# Tuning an antibody against a helical face of a TetR family protein

The surface this antibody covers is a mostly greasy stretch of helix, with small alanines and glycines set among bulkier side chains and an occasional charge. It belongs to a TetR family transcriptional regulator C-terminal domain-containing protein from Burkholderia cenocepacia. Every structure and every verdict on binding here is computed rather than measured.

The target sequence is: MKGRMVALIKRGVAQGRIDGSLKPDLVATWLLALAEGAVGRVVFEPGFKPRAHRAMLRTIIRRMLKPQ

The starting antibody Fv is: VH: QVQLKESGPGLVAPSQSLSITCTVSGLDIFIYSMNWVRQPPGKGLEWLGMIDNFGETLYNSTLKSRLSISKDNSKSQIFLKMNSLQTIDDARYYCVRLSLILIRLDYWGQGTLVTVSA VL: QAVVTQESALTTSPGETVTLTCRSSTGAVKNGNYANWVQEKPDHLFTGLIGATNKREPGVPARFSGSLIGDKAALTITGAQTEDEAIYFCALLLKNQIVFGGGTKLTVL

A model of the two together, with the target as the first chain:
Amino acid sequence: MKGRMVALIKRGVAQGRIDGSLKPDLVATWLLALAEGAVGRVVFEPGFKPRAHRAMLRTIIRRMLKPQ
Amino acid sequence: QVQLKESGPGLVAPSQSLSITCTVSGLDIFIYSMNWVRQPPGKGLEWLGMIDNFGETLYNSTLKSRLSISKDNSKSQIFLKMNSLQTIDDARYYCVRLSLILIRLDYWGQGTLVTVSA
Amino acid sequence: QAVVTQESALTTSPGETVTLTCRSSTGAVKNGNYANWVQEKPDHLFTGLIGATNKREPGVPARFSGSLIGDKAALTITGAQTEDEAIYFCALLLKNQIVFGGGTKLTVL
């Protein structure tokens, strides 16, 4: 999983879609950790609905990765 | 080659505390949530609790007062502490990964046997 | 205290289709309970088969499928094989608790 994520991030950098100053290994680690944290809310918070938060999370991630 | 290996005391005297360490290799516990599960001899499985990737814990409500789960990301280790053991706590204790995708209990350790005896 | 109930034992034959069920004392099992199926083989070898009701783990044979049937979660083995003889546990997320069923011993004769 992480290795594939790193490869996708490197491709995005090469295509000018992802900020080239970001370290792909660290970005992959944090993206996976954030996704796991969202899953953990389903267990910790009865009634938490991941779909209701999907658009906001995607926006946050896109803004983090955006080239400057 | 994900490996989860539990290490515990084997034998515990009644009313004493249990400490078990799960040593994890092949995955990053900074990313993944981990669970403790036990199986008494000849019986089914009982979920004890979990620690998420950011260190938040959740416990089996019937055992909560006796349990503590913690971790050390730098050592890749998850810890279970249980107080006031009695013979009812005889079991094989497992650490188990909760996978991000699909909320799955996918990787299981070999388990460590704990016997409470006088 | 929620209780998750499974058949204690089932017997099938090679090539037959068998269905194991998983019932909750708190109500109908739904996708929001994230039903899991776990296989136990000797000696204490546990393998995750299915999560989130119907999502097969990587490497799990296609003959294993998960579903909701009526008020229960179900594990169906289509074309059972002798190596499928094992104990099968379900687990449900019930509020903020993961609750295992008692396990079903499947015999394949």

HC and LC mark the antibody's heavy and light chains, each numbered sequentially rather than by an antibody scheme. Residues without either tag belong to the target.

## HC methionine 50 to glutamate, glutamate 56 to methionine and isoleucine 101 to tryptophan

Would these substitutions raise or lower predicted binding? Lower it, most likely. In CDR-H2, HC Met50 originally rests on Val43 and Phe44, while HC Glu56 touches Phe44 and forms a salt bridge with Arg41. HC Ile101 has no consistent partner. The variant cannot be placed reliably, but putting a charge against greasy residues is a plausible cost. The starting design stays.

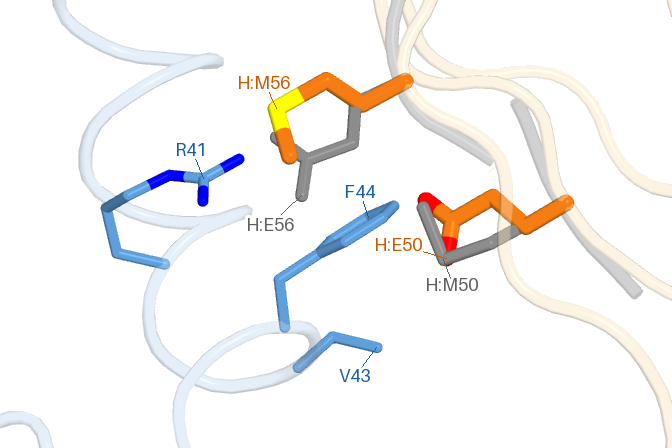
HC methionine 50 to glutamate and glutamate 56 to methionine near Arg41, Val43 and Phe44, with old side chains gray, new ones orange and target residues blue. The close-ups each come from a single predicted structure, whose polar contacts are dashed; the text counts only contacts that most of the models share.

## HC phenylalanine 30 to tyrosine, glutamate 56 to tyrosine and leucine 98 to valine

Is the modelled interaction likely to be reinforced by this step? No, it is likely undermined. HC Phe30, in CDR-H1, lies against Thr29, Trp30 and Ala33, where an added hydroxyl may fit poorly. The HC Glu56 charge also goes, and HC Leu98, which only grazes Glu36 and Val43, shrinks. With no trustworthy structure, the blame cannot be divided.

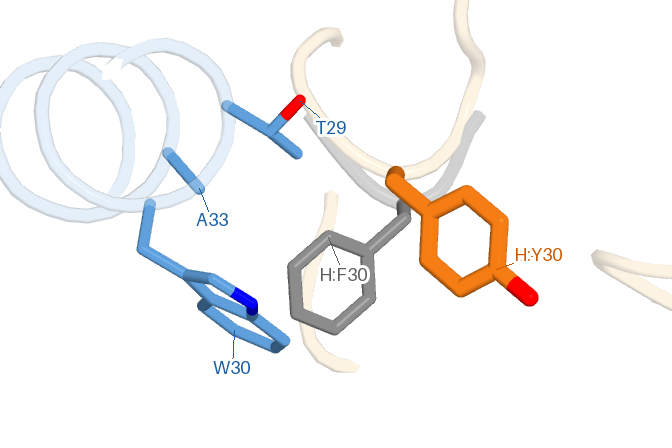
HC phenylalanine 30 to tyrosine beside Thr29, Trp30 and Ala33.

## HC isoleucine 31 to leucine and LC asparagine 96 to valine

Is this pair expected to damage binding? It isn't; predicted binding is stable. HC Leu31 keeps isoleucine's contacts with Thr29 and Leu32 and adds Ala33. In CDR-L3, LC Val96 meets Phe44 and Pro46, where asparagine only brushed Val43 and Pro46. CDR-H2 loses some packing, perhaps offsetting the gains, and neither substitution is kept.

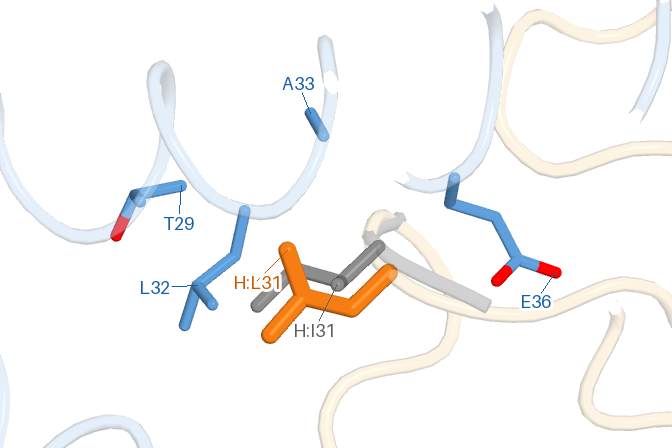
HC isoleucine 31 to leucine near Thr29, Leu32, Ala33 and Glu36.

## LC asparagine 96 to arginine

Does this raise or lower predicted binding, relative to the best design so far? Neither; it is expected to leave binding about the same. The longer side chain lies against Pro46 and hydrogen bonds to the Phe44 backbone. Meanwhile, HC Asp52 loses its salt bridge to Arg41, and HC Met50 and HC Leu58 leave Val43. This looks like an even trade, and asparagine stays.

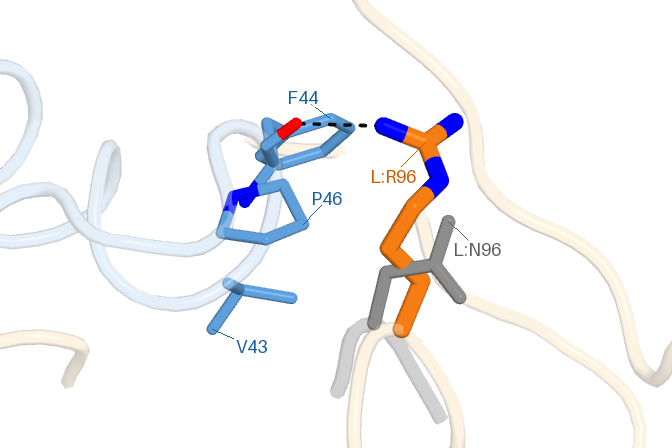
LC asparagine 96 to arginine beside Val43, Phe44 and Pro46.

## HC phenylalanine 30 to tyrosine and threonine 57 to valine

Are these substitutions expected to strengthen the interaction? No, they are predicted to weaken it. HC Thr57 hardly reaches Phe44, whereas HC Phe30 is well seated on the helix. No reliable arrangement emerges for the variant. Both steps containing HC Tyr30 fare worse, which casts suspicion on its hydroxyl, though neither tests it alone.

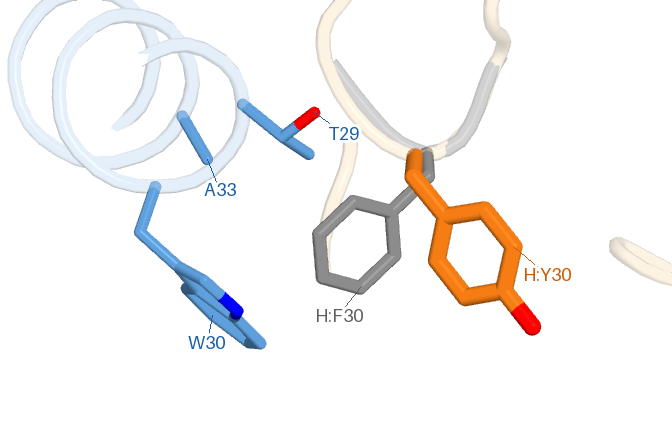
HC phenylalanine 30 to tyrosine against Thr29, Trp30 and Ala33.

## HC phenylalanine 54 to glycine, leucine 98 to tyrosine and serine 99 to lysine

Does this combination harm predicted binding? It doesn't; modelled binding holds about level. Removing the HC Phe54 ring gives up its contact with Ala33, while HC Tyr98 turns a glancing touch on Val43 into real packing. HC Lys99 only skims Met1 and Glu36, forming no salt bridge. Loss and gain may cancel, and nothing carries forward.

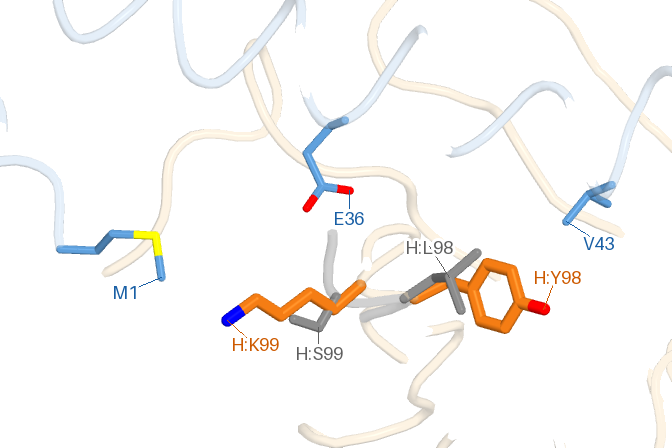
HC leucine 98 to tyrosine and serine 99 to lysine near Met1, Glu36 and Val43.

## HC aspartate 28 to leucine, LC lysine 95 to arginine and LC asparagine 96 to tyrosine

Would binding be expected to rise or fall? Fall, most likely. HC position 28 only grazes Thr29 either way, and LC Arg95 loses lysine's faint contact with Val43 and Pro46. LC Tyr96 spreads over Val43, Phe44 and Pro46, while nearby heavy-chain contacts reshuffle. These changes do not clearly explain the decline, and the starting design remains the best so far.

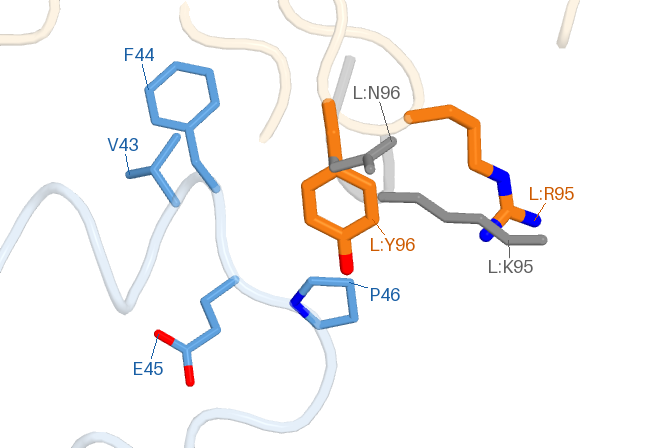
LC asparagine 96 to tyrosine and lysine 95 to arginine near Val43, Phe44, Glu45 and Pro46.

## HC isoleucine 31 to serine and threonine 57 to phenylalanine

Is this step expected to reinforce the interaction? No, it is predicted to undermine it severely, and the complex cannot be modelled with confidence. Small, polar serine probably cannot cover Thr29 and Leu32 as isoleucine or leucine does. A bulky ring at HC position 57, previously marginal to Phe44, could also disturb CDR-H2.

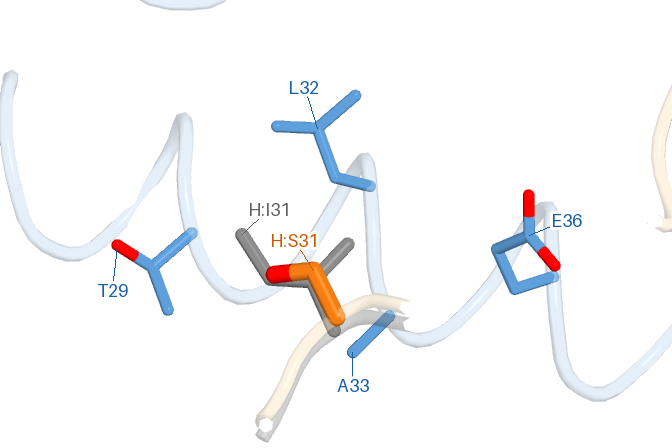
HC isoleucine 31 to serine near Thr29, Leu32, Ala33 and Glu36.

## HC aspartate 52 to phenylalanine

Is this substitution expected to damage binding? It isn't; predicted binding improves. Aspartate pairs with Arg41 and touches Phe44. Phenylalanine gives up the salt bridge but sets an aromatic ring against Phe44. HC Leu100 gains Gly40 and Phe44, although other CDR-H2 residues shed some contacts.

Because this substitution comes alone, it earns the credit. A likely reason is that burying nonpolar surface here is worth more than a charge pair that competes with water. This becomes the best design so far.

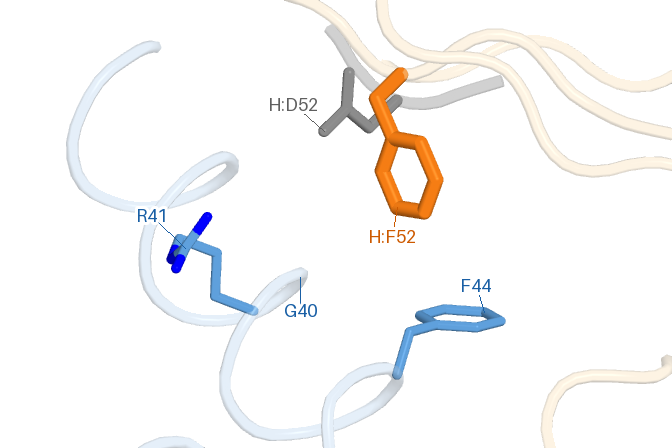
HC aspartate 52 to phenylalanine beside Gly40, Arg41 and Phe44.

## HC serine 99 to methionine and isoleucine 101 to leucine

With HC Phe52 in place, would these CDR-H3 substitutions raise or lower predicted binding? Raise it, most likely. HC Ser99, by now hydrogen bonded to Glu36, gives way to a methionine that lies against Met1. HC Ile101 touches Glu36, whereas leucine also reaches Ala35 and forms a hydrogen bond to Glu36 through its backbone. Branching farther from the backbone may let leucine settle closer. Both carry forward, their separate contributions unknown.

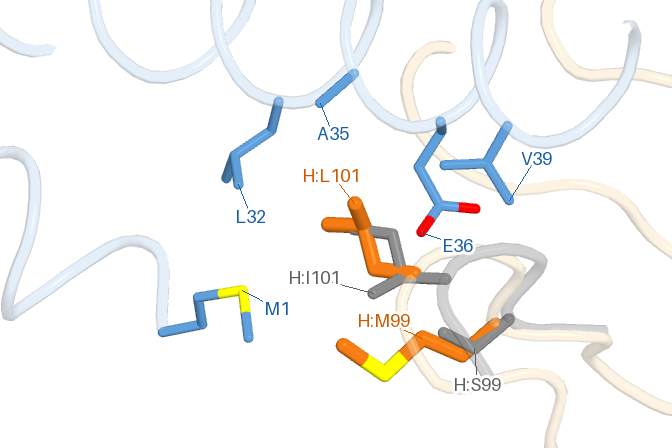
HC isoleucine 101 to leucine and serine 99 to methionine near Met1, Ala35 and Glu36.

## HC phenylalanine 30 to alanine and LC leucine 93 to aspartate

Is the modelled interaction likely to gain from this pair? No, it is expected to weaken sharply, and no dependable structure results. Alanine removes the ring covering Thr29, Trp30 and Ala33. Aspartate puts a short, charged side chain where LC Leu93 meets Val43 and Phe44. Either could be costly, so both are dropped.

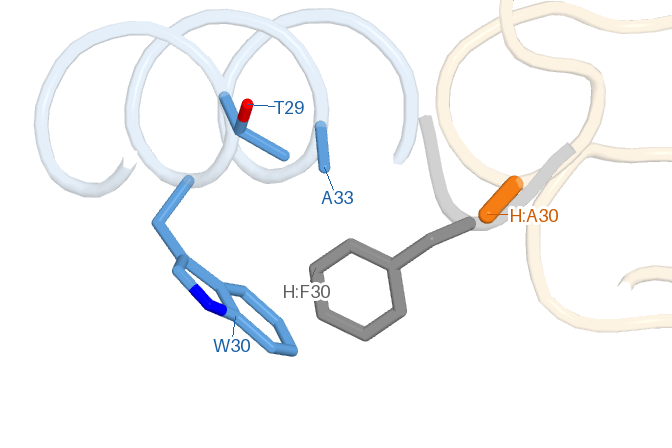
HC phenylalanine 30 to alanine beside Thr29, Trp30 and Ala33.

## LC glycine 32 to asparagine

Is this change predicted to impair binding? It isn't; computed binding stays about the same. Neither residue makes lasting contact with the target from this CDR-L1 position, which probably explains the indifference. Glycine stays.

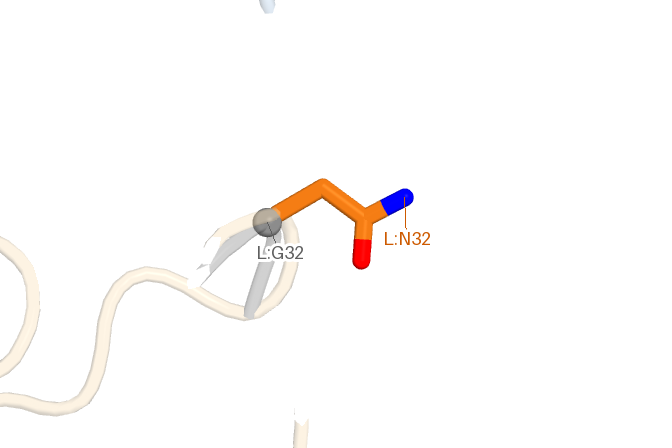
LC glycine 32 to asparagine, with no target residue close enough to draw.

## HC leucine 102 to arginine, HC isoleucine 103 to leucine and LC leucine 93 to lysine

Would this step be expected to push binding up or down? Up, most likely. HC position 102 goes from no regular contact to brushing Met1, and HC position 103 stays on Val43. LC Lys93 preserves leucine's packing on Val43 and Phe44 and adds a hydrogen bond to the Val43 backbone. LC Ile98 also joins Phe44.

Unlike aspartate, lysine has a long carbon stem that can cover greasy surface while its tip finds a polar partner. That is a plausible explanation, but the three substitutions are tested together, and all carry forward.

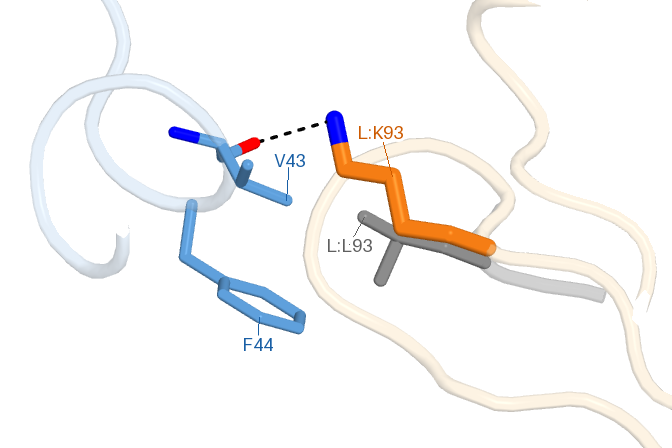
LC leucine 93 to lysine against Val43 and Phe44.

## HC phenylalanine 30 to isoleucine and leucine 101 to valine

Are these substitutions expected to reinforce the interaction? No, predicted binding drops steeply. HC Ile30 holds Thr29 and Trp30 but loses Ala33. HC Val101 touches Val39, giving up Ala35, Glu36 and the backbone hydrogen bond. HC Phe52 also leaves Gly40, and HC Met99 leaves Met1. Both replacements are nonpolar, so reach and shape seem to matter as well as greasiness. Neither is kept.

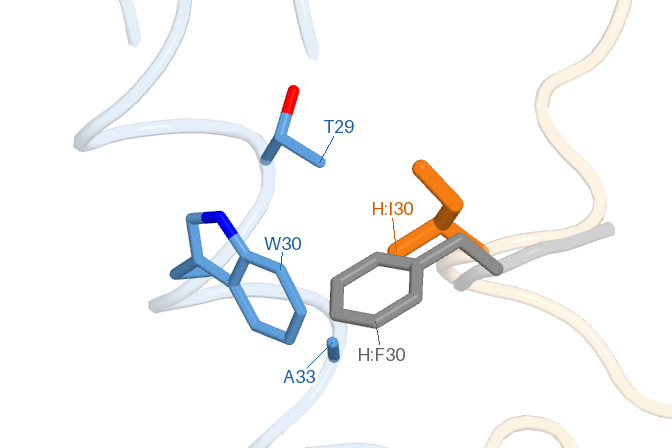
HC phenylalanine 30 to isoleucine beside Thr29, Trp30 and Ala33.

## HC leucine 58 to isoleucine

Is this swap expected to hurt binding? It isn't; predicted binding is essentially unchanged. Both isomers rest against Phe44, suggesting that this CDR-H2 site tolerates either branching pattern. Leucine remains.

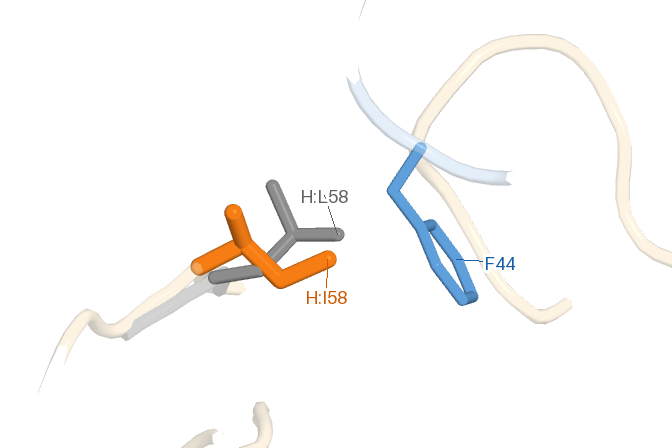
HC leucine 58 to isoleucine next to Phe44.

## The resulting design

The best design overall carries HC Phe52, Met99, Leu101, Arg102 and Leu103, together with LC Lys93. It is predicted to bind far better than the start, with a confidently modelled interface.

Its sequence is: VH: QVQLKESGPGLVAPSQSLSITCTVSGLDIFIYSMNWVRQPPGKGLEWLGMIFNFGETLYNSTLKSRLSISKDNSKSQIFLKMNSLQTIDDARYYCVRLMLLRLRLDYWGQGTLVTVSA VL: QAVVTQESALTTSPGETVTLTCRSSTGAVKNGNYANWVQEKPDHLFTGLIGATNKREPGVPARFSGSLIGDKAALTITGAQTEDEAIYFCALKLKNQIVFGGGTKLTVL

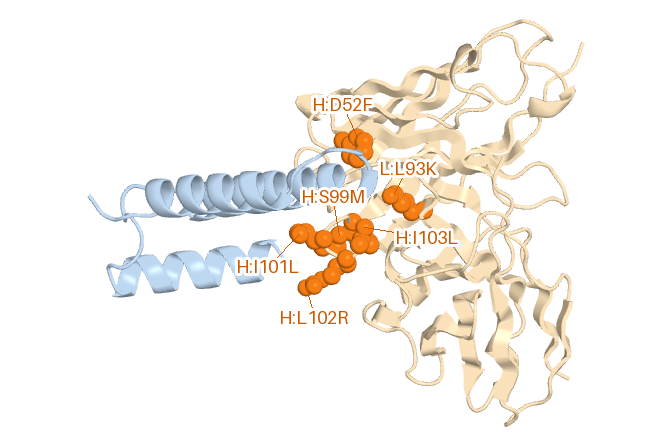
The whole final complex, with the target pale blue, the binder pale orange and side chains that differ from the start as orange spheres.

## What this target wants

The predictions favor closely fitted nonpolar side chains along the helix. Around Thr29, Trp30, Leu32 and Ala33, they favor phenylalanine at HC 30 and isoleucine or leucine at HC 31. In the middle, leucines at HC 100 and 101 cover Ala35, Glu36, Val39 and Gly40 while their backbones hydrogen bond to Glu36, and HC Met99 reaches Met1.

Around Val43 and Phe44, the clearest preference is for phenylalanine over aspartate at HC 52, even at the price of a salt bridge. HC Met50, Leu58 and Leu103 surround this patch, and lysine at LC 93 supplies both packing and a hydrogen bond.

The predictions discourage replacing HC Phe30, shrinking HC 31 or 101, and placing acidic side chains against Val43 and Phe44, although each warning comes from combined substitutions. Extra contacts at LC 96 bring no predicted gain in the variants tried.